# Reading an antibody interface, mutation by mutation

The target is a putative endonuclease from Alphaproteobacteria: MSGVVYMMSDKPRGVIYTGVTSDLESRIFDHRNALQKGYTERYRAKNLVWFETHPNIVLAIQREKSLKRYMREWKIRLIEELNPTWMDLYERINEIANAYRPHENTRKWGDYN

The starting binder is an antibody Fv: VH: EVQLVESGGGLIQPGGSLRLSCAASGFNIRLFYMSWVRQAPGKGLEWVSVITDSDNTTYADSVKGRFTISRDNSKNTLYLQMSSLRAEDTAVYYCARTNGGPLAYWGQGTMVTVSS VL: DIQMTQSPFTLSASVGDRVTITCRASQSIGFALNWYQQKPGKAPKLLIYAVNLLRSGVPSRFSGSESGTDFTLTISSLQPEDFATYYCQQTYSYPFTFGQGTKVEIK

Computed backbone of the complex, before any changes:
Amino acid sequence: MSGVVYMMSDKPRGVIYTGVTSDLESRIFDHRNALQKGYTERYRAKNLVWFETHPNIVLAIQREKSLKRYMREWKIRLIEELNPTWMDLYERINEIANAYRPHENTRKWGDYN
Amino acid sequence: EVQLVESGGGLIQPGGSLRLSCAASGFNIRLFYMSWVRQAPGKGLEWVSVITDSDNTTYADSVKGRFTISRDNSKNTLYLQMSSLRAEDTAVYYCARTNGGPLAYWGQGTMVTVSS
Amino acid sequence: DIQMTQSPFTLSASVGDRVTITCRASQSIGFALNWYQQKPGKAPKLLIYAVNLLRSGVPSRFSGSESGTDFTLTISSLQPEDFATYYCQQTYSYPFTFGQGTKVEIK
């Protein structure tokens, strides 16, 4: 089972939330919806600013644990290497998923976690 | 400034051994996945190996059992130990830094020629 | 292993042409598809990651798309500096295989 490590933020060089999932599109949807339901600091980070695909979930979880221990400056460096403007990547990821699987455009595992 | 500089290439006979080095600067090698990619003369790119930030290693089948990727975080240097070399291992060897899968930074490469 | 089959192997085009290069994966790879440009004697350069995300500094004439397991790199108006060899790569599972390459030549 593949896995994805990701980072969320609220603005360039803002808060950084690190997570791991087996389904990135569904997980980011949940992050965005949680902000609509309540105002907690952990849900203020609605923009997907970085992700890393892994061939199995065990490697992804191991990487996520490492990243959570890294200094903020190192996480910023990872983000800015490929996404220096901290653009929200969710729309690009969502467009790919919807365009290529329209008949499978139903929510999957993790949609309501 | 991120830089990767490979060294250690050369001419070697079949069955021989060679160690490639990749000196990194501008970042700490321990924070990234590091890869070796090779390109035979006039041919395409072939992924060779990766080492994770937790020292897990994976190899292409064509080199498994013969090549060993390693690093020395204190020297900020990546290595590829090659043994039982064959003519088909003749290639330019690049080290590259992985960010989320993509190979965002590459060295200039070092040439390994395996010939009688 | 996931095989990446690139087409065409060689493409002749003129400055200003719209150029399309296709890469087919032997199985589903999600969005784990990258494109690289390589000029003779130089290391490859990352252009696009995650199918359609342009690396900073890459001109907007480059774009990527996907249909099922077919991935496409498009150059909307070819420039003199775009004559090079282009490679796709999947990073869904090890080994992270590359396509065979497409050489874009001046007509």

The site spans a strand and adjoining loop (W50 to P55) and nearby helices carrying R63, L78, E81, L82, R92 and I96. Binder residues are marked HC (heavy chain) or LC (light chain), target residues are unmarked, and numbering is sequential along each chain. All structures and binding outcomes here are computed, not measured, and may be mistaken.

## HC L31G, LC N52L, LC Y94F

HC L31 touches R63, Y70 and W74, LC N52 meets R92 and I96, and LC Y94 rests on P55. If only improvements are worth keeping, does this variant qualify?

Prediction: It doesn't; binding is flat, so the starting design stays. Glycine gives up its predecessor's packing, perhaps offsetting new packing by LC L52 on R92 and LC F94 on L59.

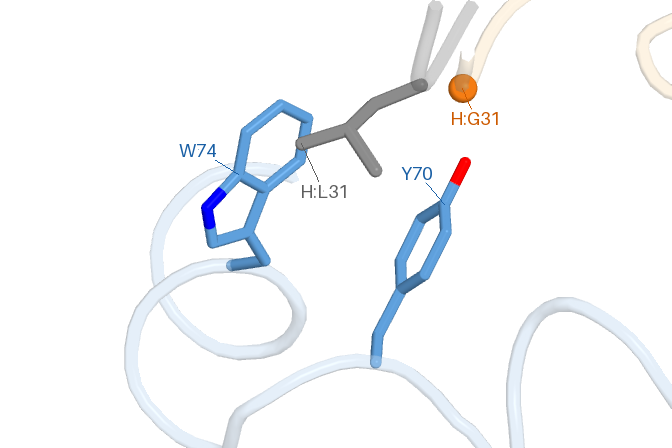
HC L31G near Y70 and W74, with the old side chain gray, the new orange and target residues blue. These views use one predicted model apiece and draw its polar contacts as dashes; the text goes by what most predictions agree on, which may be fewer bonds.

## LC S56T, Y92H, S93N

LC S56 lies against P84 and LC Y92 against S2, while LC S93 grazes P55. Is this change neutral for binding?

Prediction: Yes, and it is set aside. LC T56 keeps P84, and the other two seem to trade contact at S2 for contact at P55.

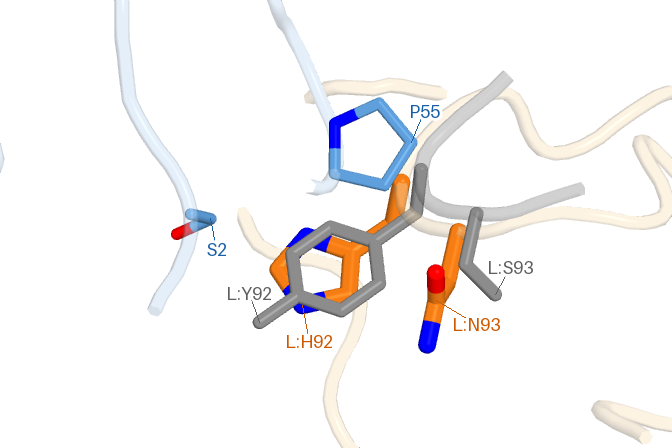
LC Y92H and S93N near S2 and P55.

## LC A32S, Y92F, S93N

LC A32 just reaches T53, LC Y92 rests on S2, and LC S93 grazes P55. Could these mutations cost some grip?

Prediction: No, the grip tightens, making this the running best. LC S32's hydroxyl hydrogen-bonds to T53, a plausible but unisolated cause, while the other two make only glancing contact.

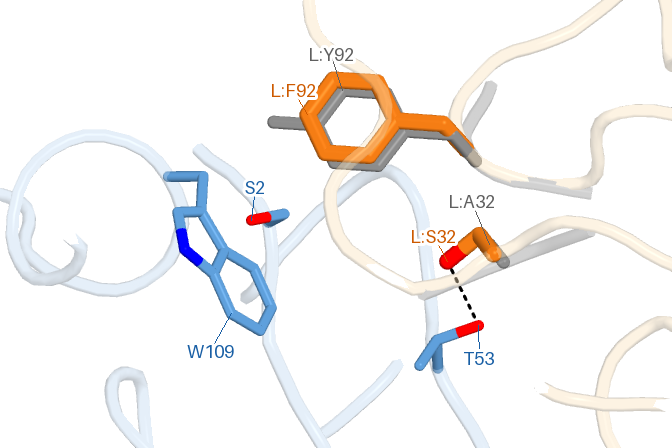
LC Y92F and A32S near S2, T53 and W109.

## HC N56D, LC L53V, LC F92N

HC N56 hydrogen-bonds to Q62, LC L53 covers F51 and R92, and LC F92 skims S2 and P55. Does this variant compromise binding?

Prediction: Yes, severely, and it is dropped. No reliable binding arrangement emerges, so contacts cannot explain the loss.

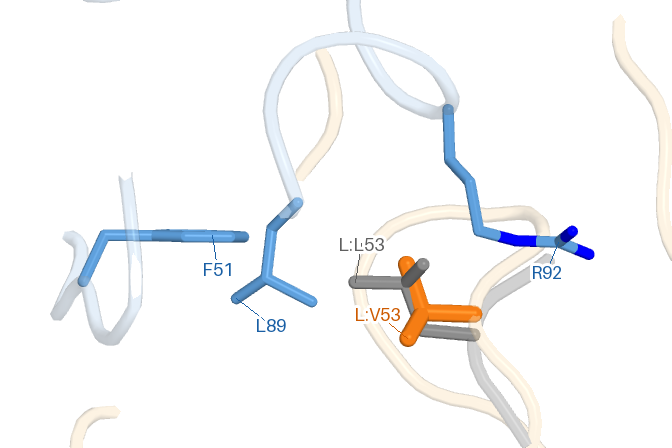
LC L53V near F51, L89 and R92.

## LC F31L, L53Y, F92R

LC F31, in CDR-L1, contacts F51, T53, I93 and I96. LC L53 covers F51 and R92, and LC F92 skims S2 and P55. Is this variant affinity-enhancing, affinity-reducing or neutral?

Prediction: Affinity-reducing, so it is discarded. LC Y53 bonds to L89's backbone, but both it and LC L31 leave F51, probably sacrificing hydrophobic burial.

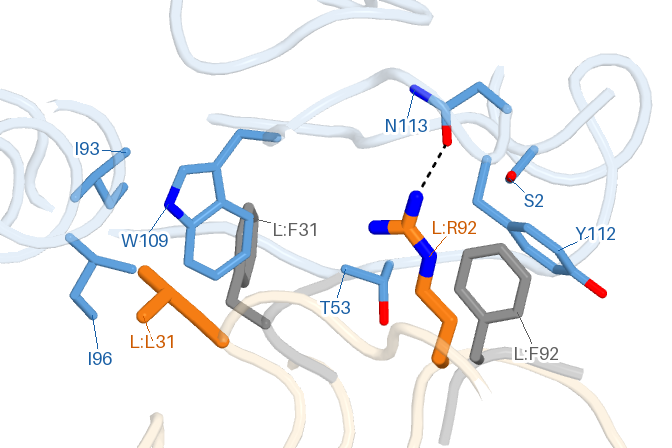
LC F31L and F92R near S2, T53, I93 and I96.

## HC R97V, LC S32F, LC Y49H

HC R97 forms a salt bridge with E81, LC S32 bonds to T53, and framework residue LC Y49 leans on L82. Is this variant worse than the running best?

Prediction: Yes, much worse. LC H49 retains L82 and LC F32 reaches V4 and F51, but that apparently cannot repay the lost salt bridge and hydrogen bond.

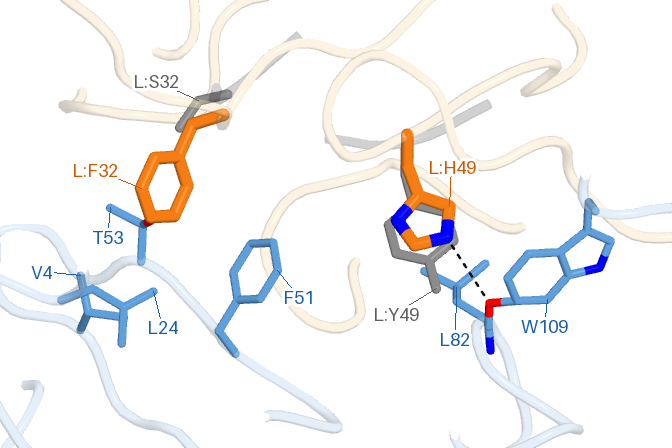
LC S32F and Y49H near V4, F51, T53 and L82.

## HC R30V, HC F32W, LC F31H

HC R30 brushes Y70, HC F32 sits on L78, and LC F31 spans F51, T53, I93 and I96. Does this variant qualify as an improvement?

Prediction: It doesn't; binding goes down. HC W32 adds E81, but LC H31 loses F51 and T53. A smaller, polar ring may suit this largely hydrophobic patch poorly.

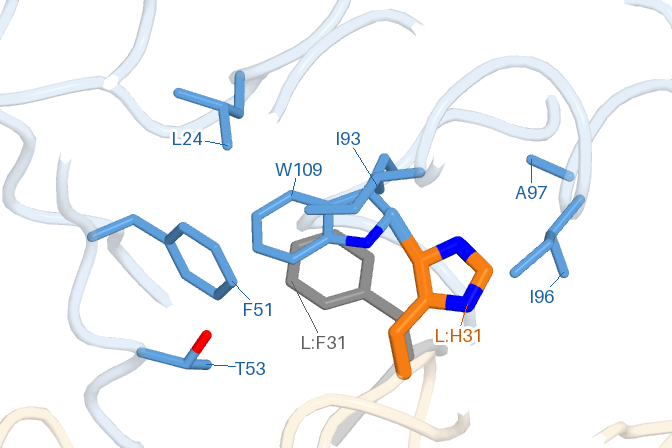
LC F31H near F51, T53, I93 and I96.

## HC G26P, LC L53Q, LC S56P

HC G26 grazes R77, LC L53 covers F51 and R92, and LC S56 meets P84. Is this a neutral change?

Prediction: Yes, so the running best stands. LC Q53 leaves F51, perhaps balanced by LC P56 reaching L82 and by new backbone hydrogen bonds at R92 and N98.

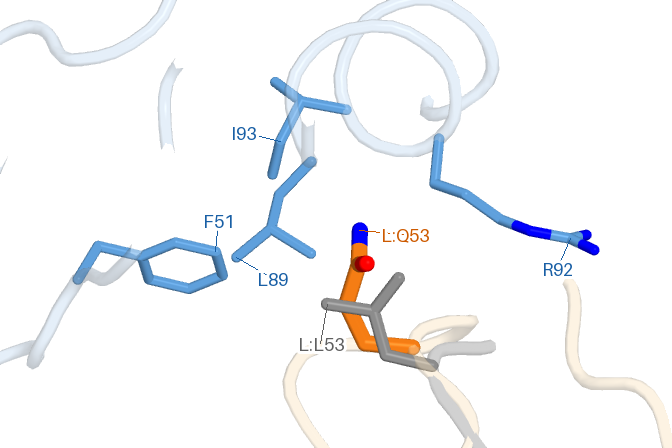
LC L53Q near F51, L89 and R92.

## HC N99L, LC Y49K, LC V51G

HC N99, in CDR-H3, hydrogen-bonds to W50, E81 and L78's backbone. LC Y49 contacts L82, and LC V51 contacts I96. Could the grip suffer?

Prediction: Yes, it loosens sharply, leaving no trustworthy model of the complex. Leucine cannot make those side-chain bonds, but both light-chain mutations also disturb hydrophobic contacts, so the cause is unresolved.

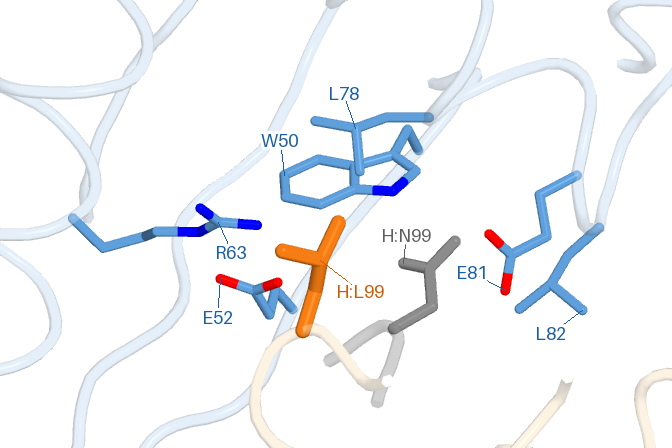
HC N99L near W50, L78 and E81, overlaid on the earlier pose.

## HC L31G, LC N52L, LC Y94F, revisited

The running best now carries LC S32, F92 and N93. HC L31 touches R63, Y70 and W74, LC N52 meets I96, and LC Y94 rests on P55. Does the trio compromise binding here?

Prediction: No, it improves binding and is carried forward. LC L52 gains packing and a backbone bond with R92, LC F94 adds L59, and HC G31 keeps its backbone bond to R63. Similar contacts were neutral earlier, so background may matter.

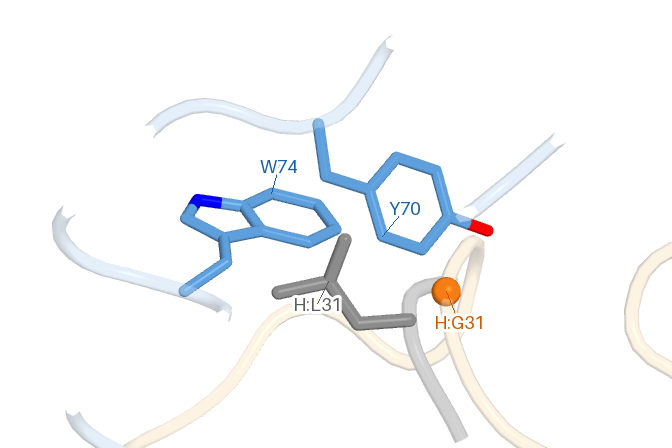
HC L31G near Y70 and W74.

## HC N28D, HC N99Y, LC F31L

HC N28 lies on W74, HC N99 bonds to W50, L78 and E81, and LC F31 covers L24, F51, T53 and I96. Does affinity rise, fall or hold?

Prediction: It falls, and the variant is dropped. HC D28 loses contact, HC Y99 only grazes E52, and LC L31 holds just I93, suggesting the binder has shifted.

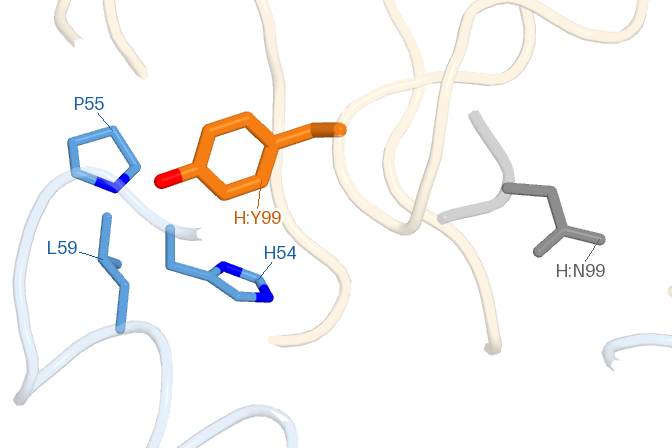
HC N99Y near H54, P55 and L59, with the old binder overlaid on the new pose.

## HC G100Y, LC S28L, LC Y49N

HC G100's backbone bonds to E52, LC S28 has no stable partner, and LC Y49 leans on L82. Is this variant a worse binder?

Prediction: Yes, far worse, with no dependable placement on the target. Crowding at HC 100 or lost packing at LC 49 could be responsible.

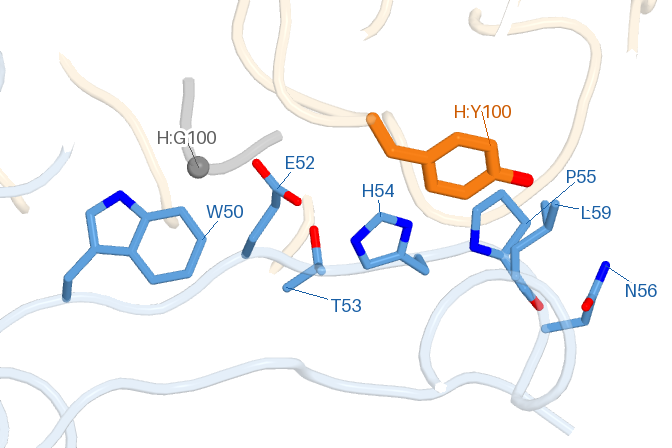
HC G100Y near E52, T53 and H54, overlaid on the earlier pose.

## HC G31L, LC F31I, LC F92H

HC G31 bonds to R63, LC F31 covers L24, F51, T53 and I96, and LC F92 skims S2 and P55. Would this variant earn a place on a tight budget?

Prediction: It wouldn't; binding goes down. HC L31 regains Y70 and W74, but LC I31 misses L24 and HC N99 loses its bonds to W50 and L78, possibly outweighing that gain.

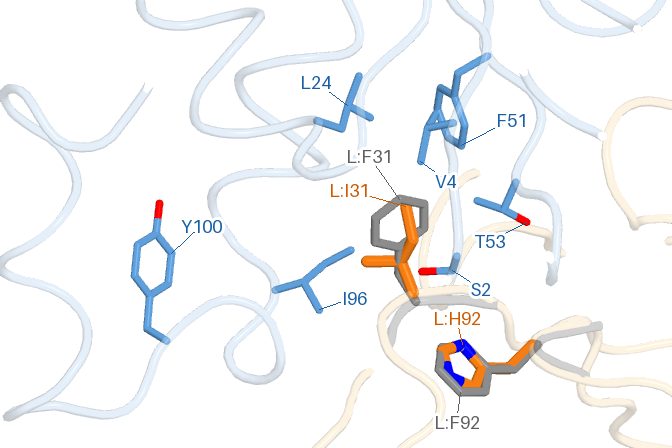
LC F31I and F92H near S2, L24, F51 and I96.

## HC R30K, N99Y, Y105K

HC R30 brushes Y70 and W74, HC N99 bonds to W50, L78 and E81, and HC Y105 lies against E81. Is the change neutral?

Prediction: No, it's detrimental. HC Y99 settles against L78 and L82 and bonds to E81, yet neither lysine engages firmly. Lost hydrogen bonds to Y70 and E52 may contribute.

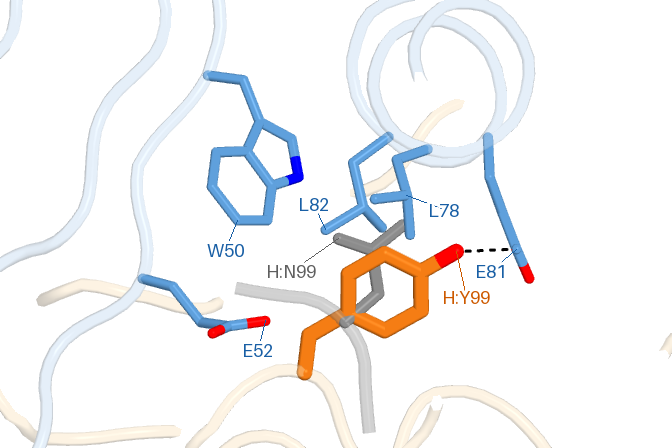
HC N99Y near W50, L78, E81 and L82.

## HC Y33G, HC G100S, LC G30A

HC Y33 rests on and bonds to H54, HC G100 bonds to E52, and LC G30 grazes target Y100. Could these mutations weaken the grip?

Prediction: Yes, greatly. HC S100 bonds to T53 and H54, but HC G33 touches nothing steadily and HC N99's hydrogen bonds vanish. Removing the ring may unseat the heavy chain.

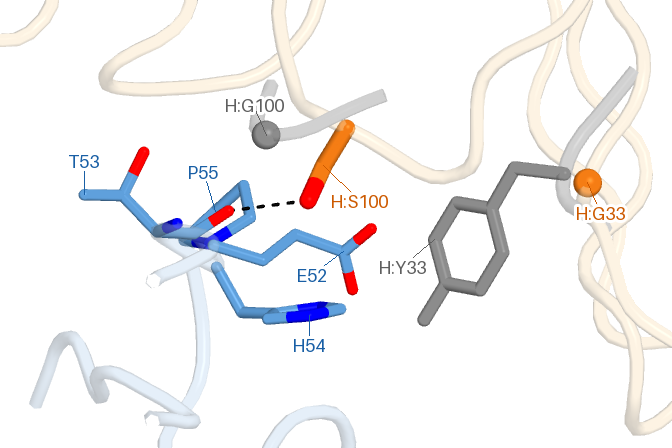
HC G100S and Y33G near E52, T53 and H54, with the old binder overlaid on the new pose.

## HC N99T, LC F31L, LC L52E

HC N99 bonds to W50, L78 and E81, LC F31 fills the patch around F51, and LC L52 lies along R92 and I96. Is binding compromised?

Prediction: Yes, badly. HC T99 only skims E52, LC L31 moves to W109, and LC E52 disengages. Glutamate might seem a match for R92, but leucine's nonpolar packing appears more useful.

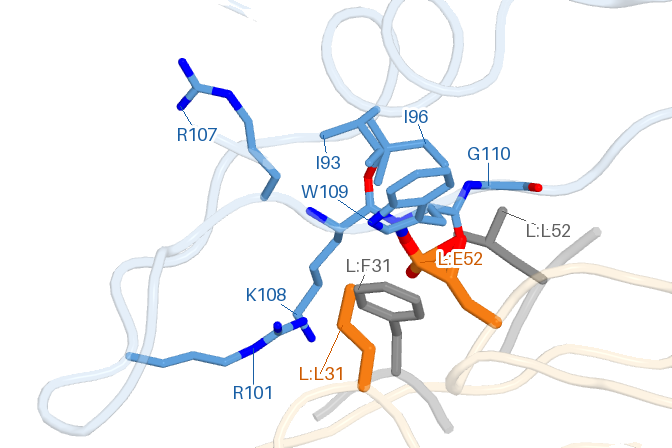
LC F31L and L52E near I93, I96 and W109.

## HC N99Y, HC P102M, LC T91D

HC N99 bonds to W50, L78 and E81, HC P102 has no stable partner, and LC T91 brushes T53. How should the effect on affinity be classified?

Prediction: Affinity-enhancing, giving a new running best. HC Y99 nestles among W50, E52, L78 and L82 while bonding to E81, HC M102 reaches L82, and LC D91 stays marginal. Fuller hydrophobic burial is a likely reason, but tyrosine appeared in two weaker variants, so its companions probably matter.

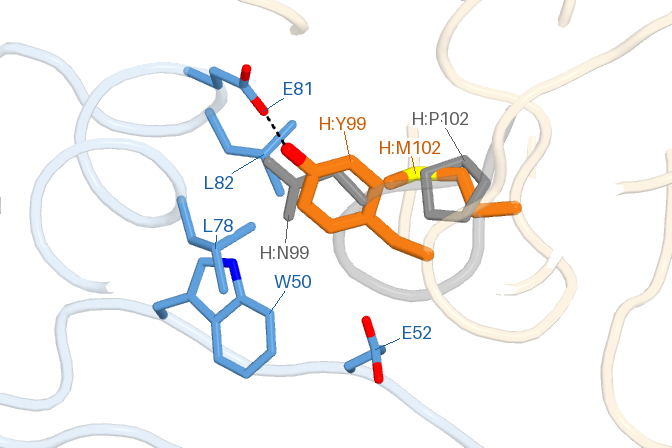
HC N99Y and P102M near W50, E52, L78, E81 and L82.

## HC Y33R, LC F94Y, LC F96L

HC Y33 rests on and bonds to H54, LC F94 covers P55 and L59, and LC F96 meets P55. Is this variant worse than the running best?

Prediction: Yes, far worse, and it is discarded. HC R33 keeps the hydrogen bond without the packing, LC Y94 leaves L59, and LC L96 loses contact. Aromatic packing seems important here.

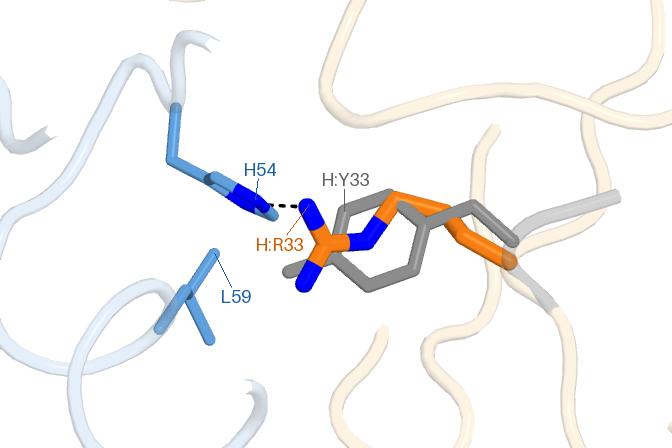
HC Y33R near H54 and L59.

## What this target wants

The overall best, predicted to bind far better than the start, carries HC L31G, N99Y and P102M with LC A32S, N52L, T91D, Y92F, S93N and Y94F: VH: EVQLVESGGGLIQPGGSLRLSCAASGFNIRGFYMSWVRQAPGKGLEWVSVITDSDNTTYADSVKGRFTISRDNSKNTLYLQMSSLRAEDTAVYYCARTYGGMLAYWGQGTMVTVSS VL: DIQMTQSPFTLSASVGDRVTITCRASQSIGFSLNWYQQKPGKAPKLLIYAVLLLRSGVPSRFSGSESGTDFTLTISSLQPEDFATYYCQQDFNFPFTFGQGTKVEIK

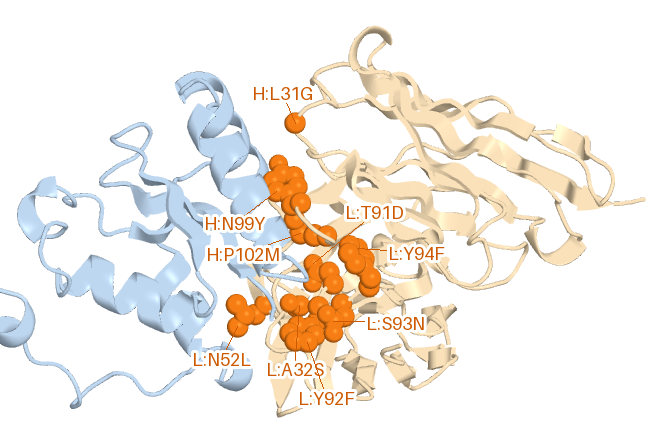
The final complex, with the target pale blue, the binder pale orange and changed side chains as orange spheres.

The predictions favor aromatic rings at HC 33 against H54, LC 31 against F51 and I96, LC 49 against L82, and LC 94 and 96 around P55. They also favor hydrophobic side chains at LC 52 along R92 and I96 and at HC 102 beside L82. HC 99 suits a side chain that hydrogen-bonds to E81: asparagine or, in suitable company, tyrosine. The best model retains salt bridges from HC R97 to E81 and HC D53 to R63, and HC N56's bond to Q62.

Avoid replacing LC F31, LC Y49, HC Y33 or HC G100: every variant doing so is predicted to bind worse, though none changes that position alone. LC 56 appears more forgiving. Since mutations always come in groups, each preference remains an inference.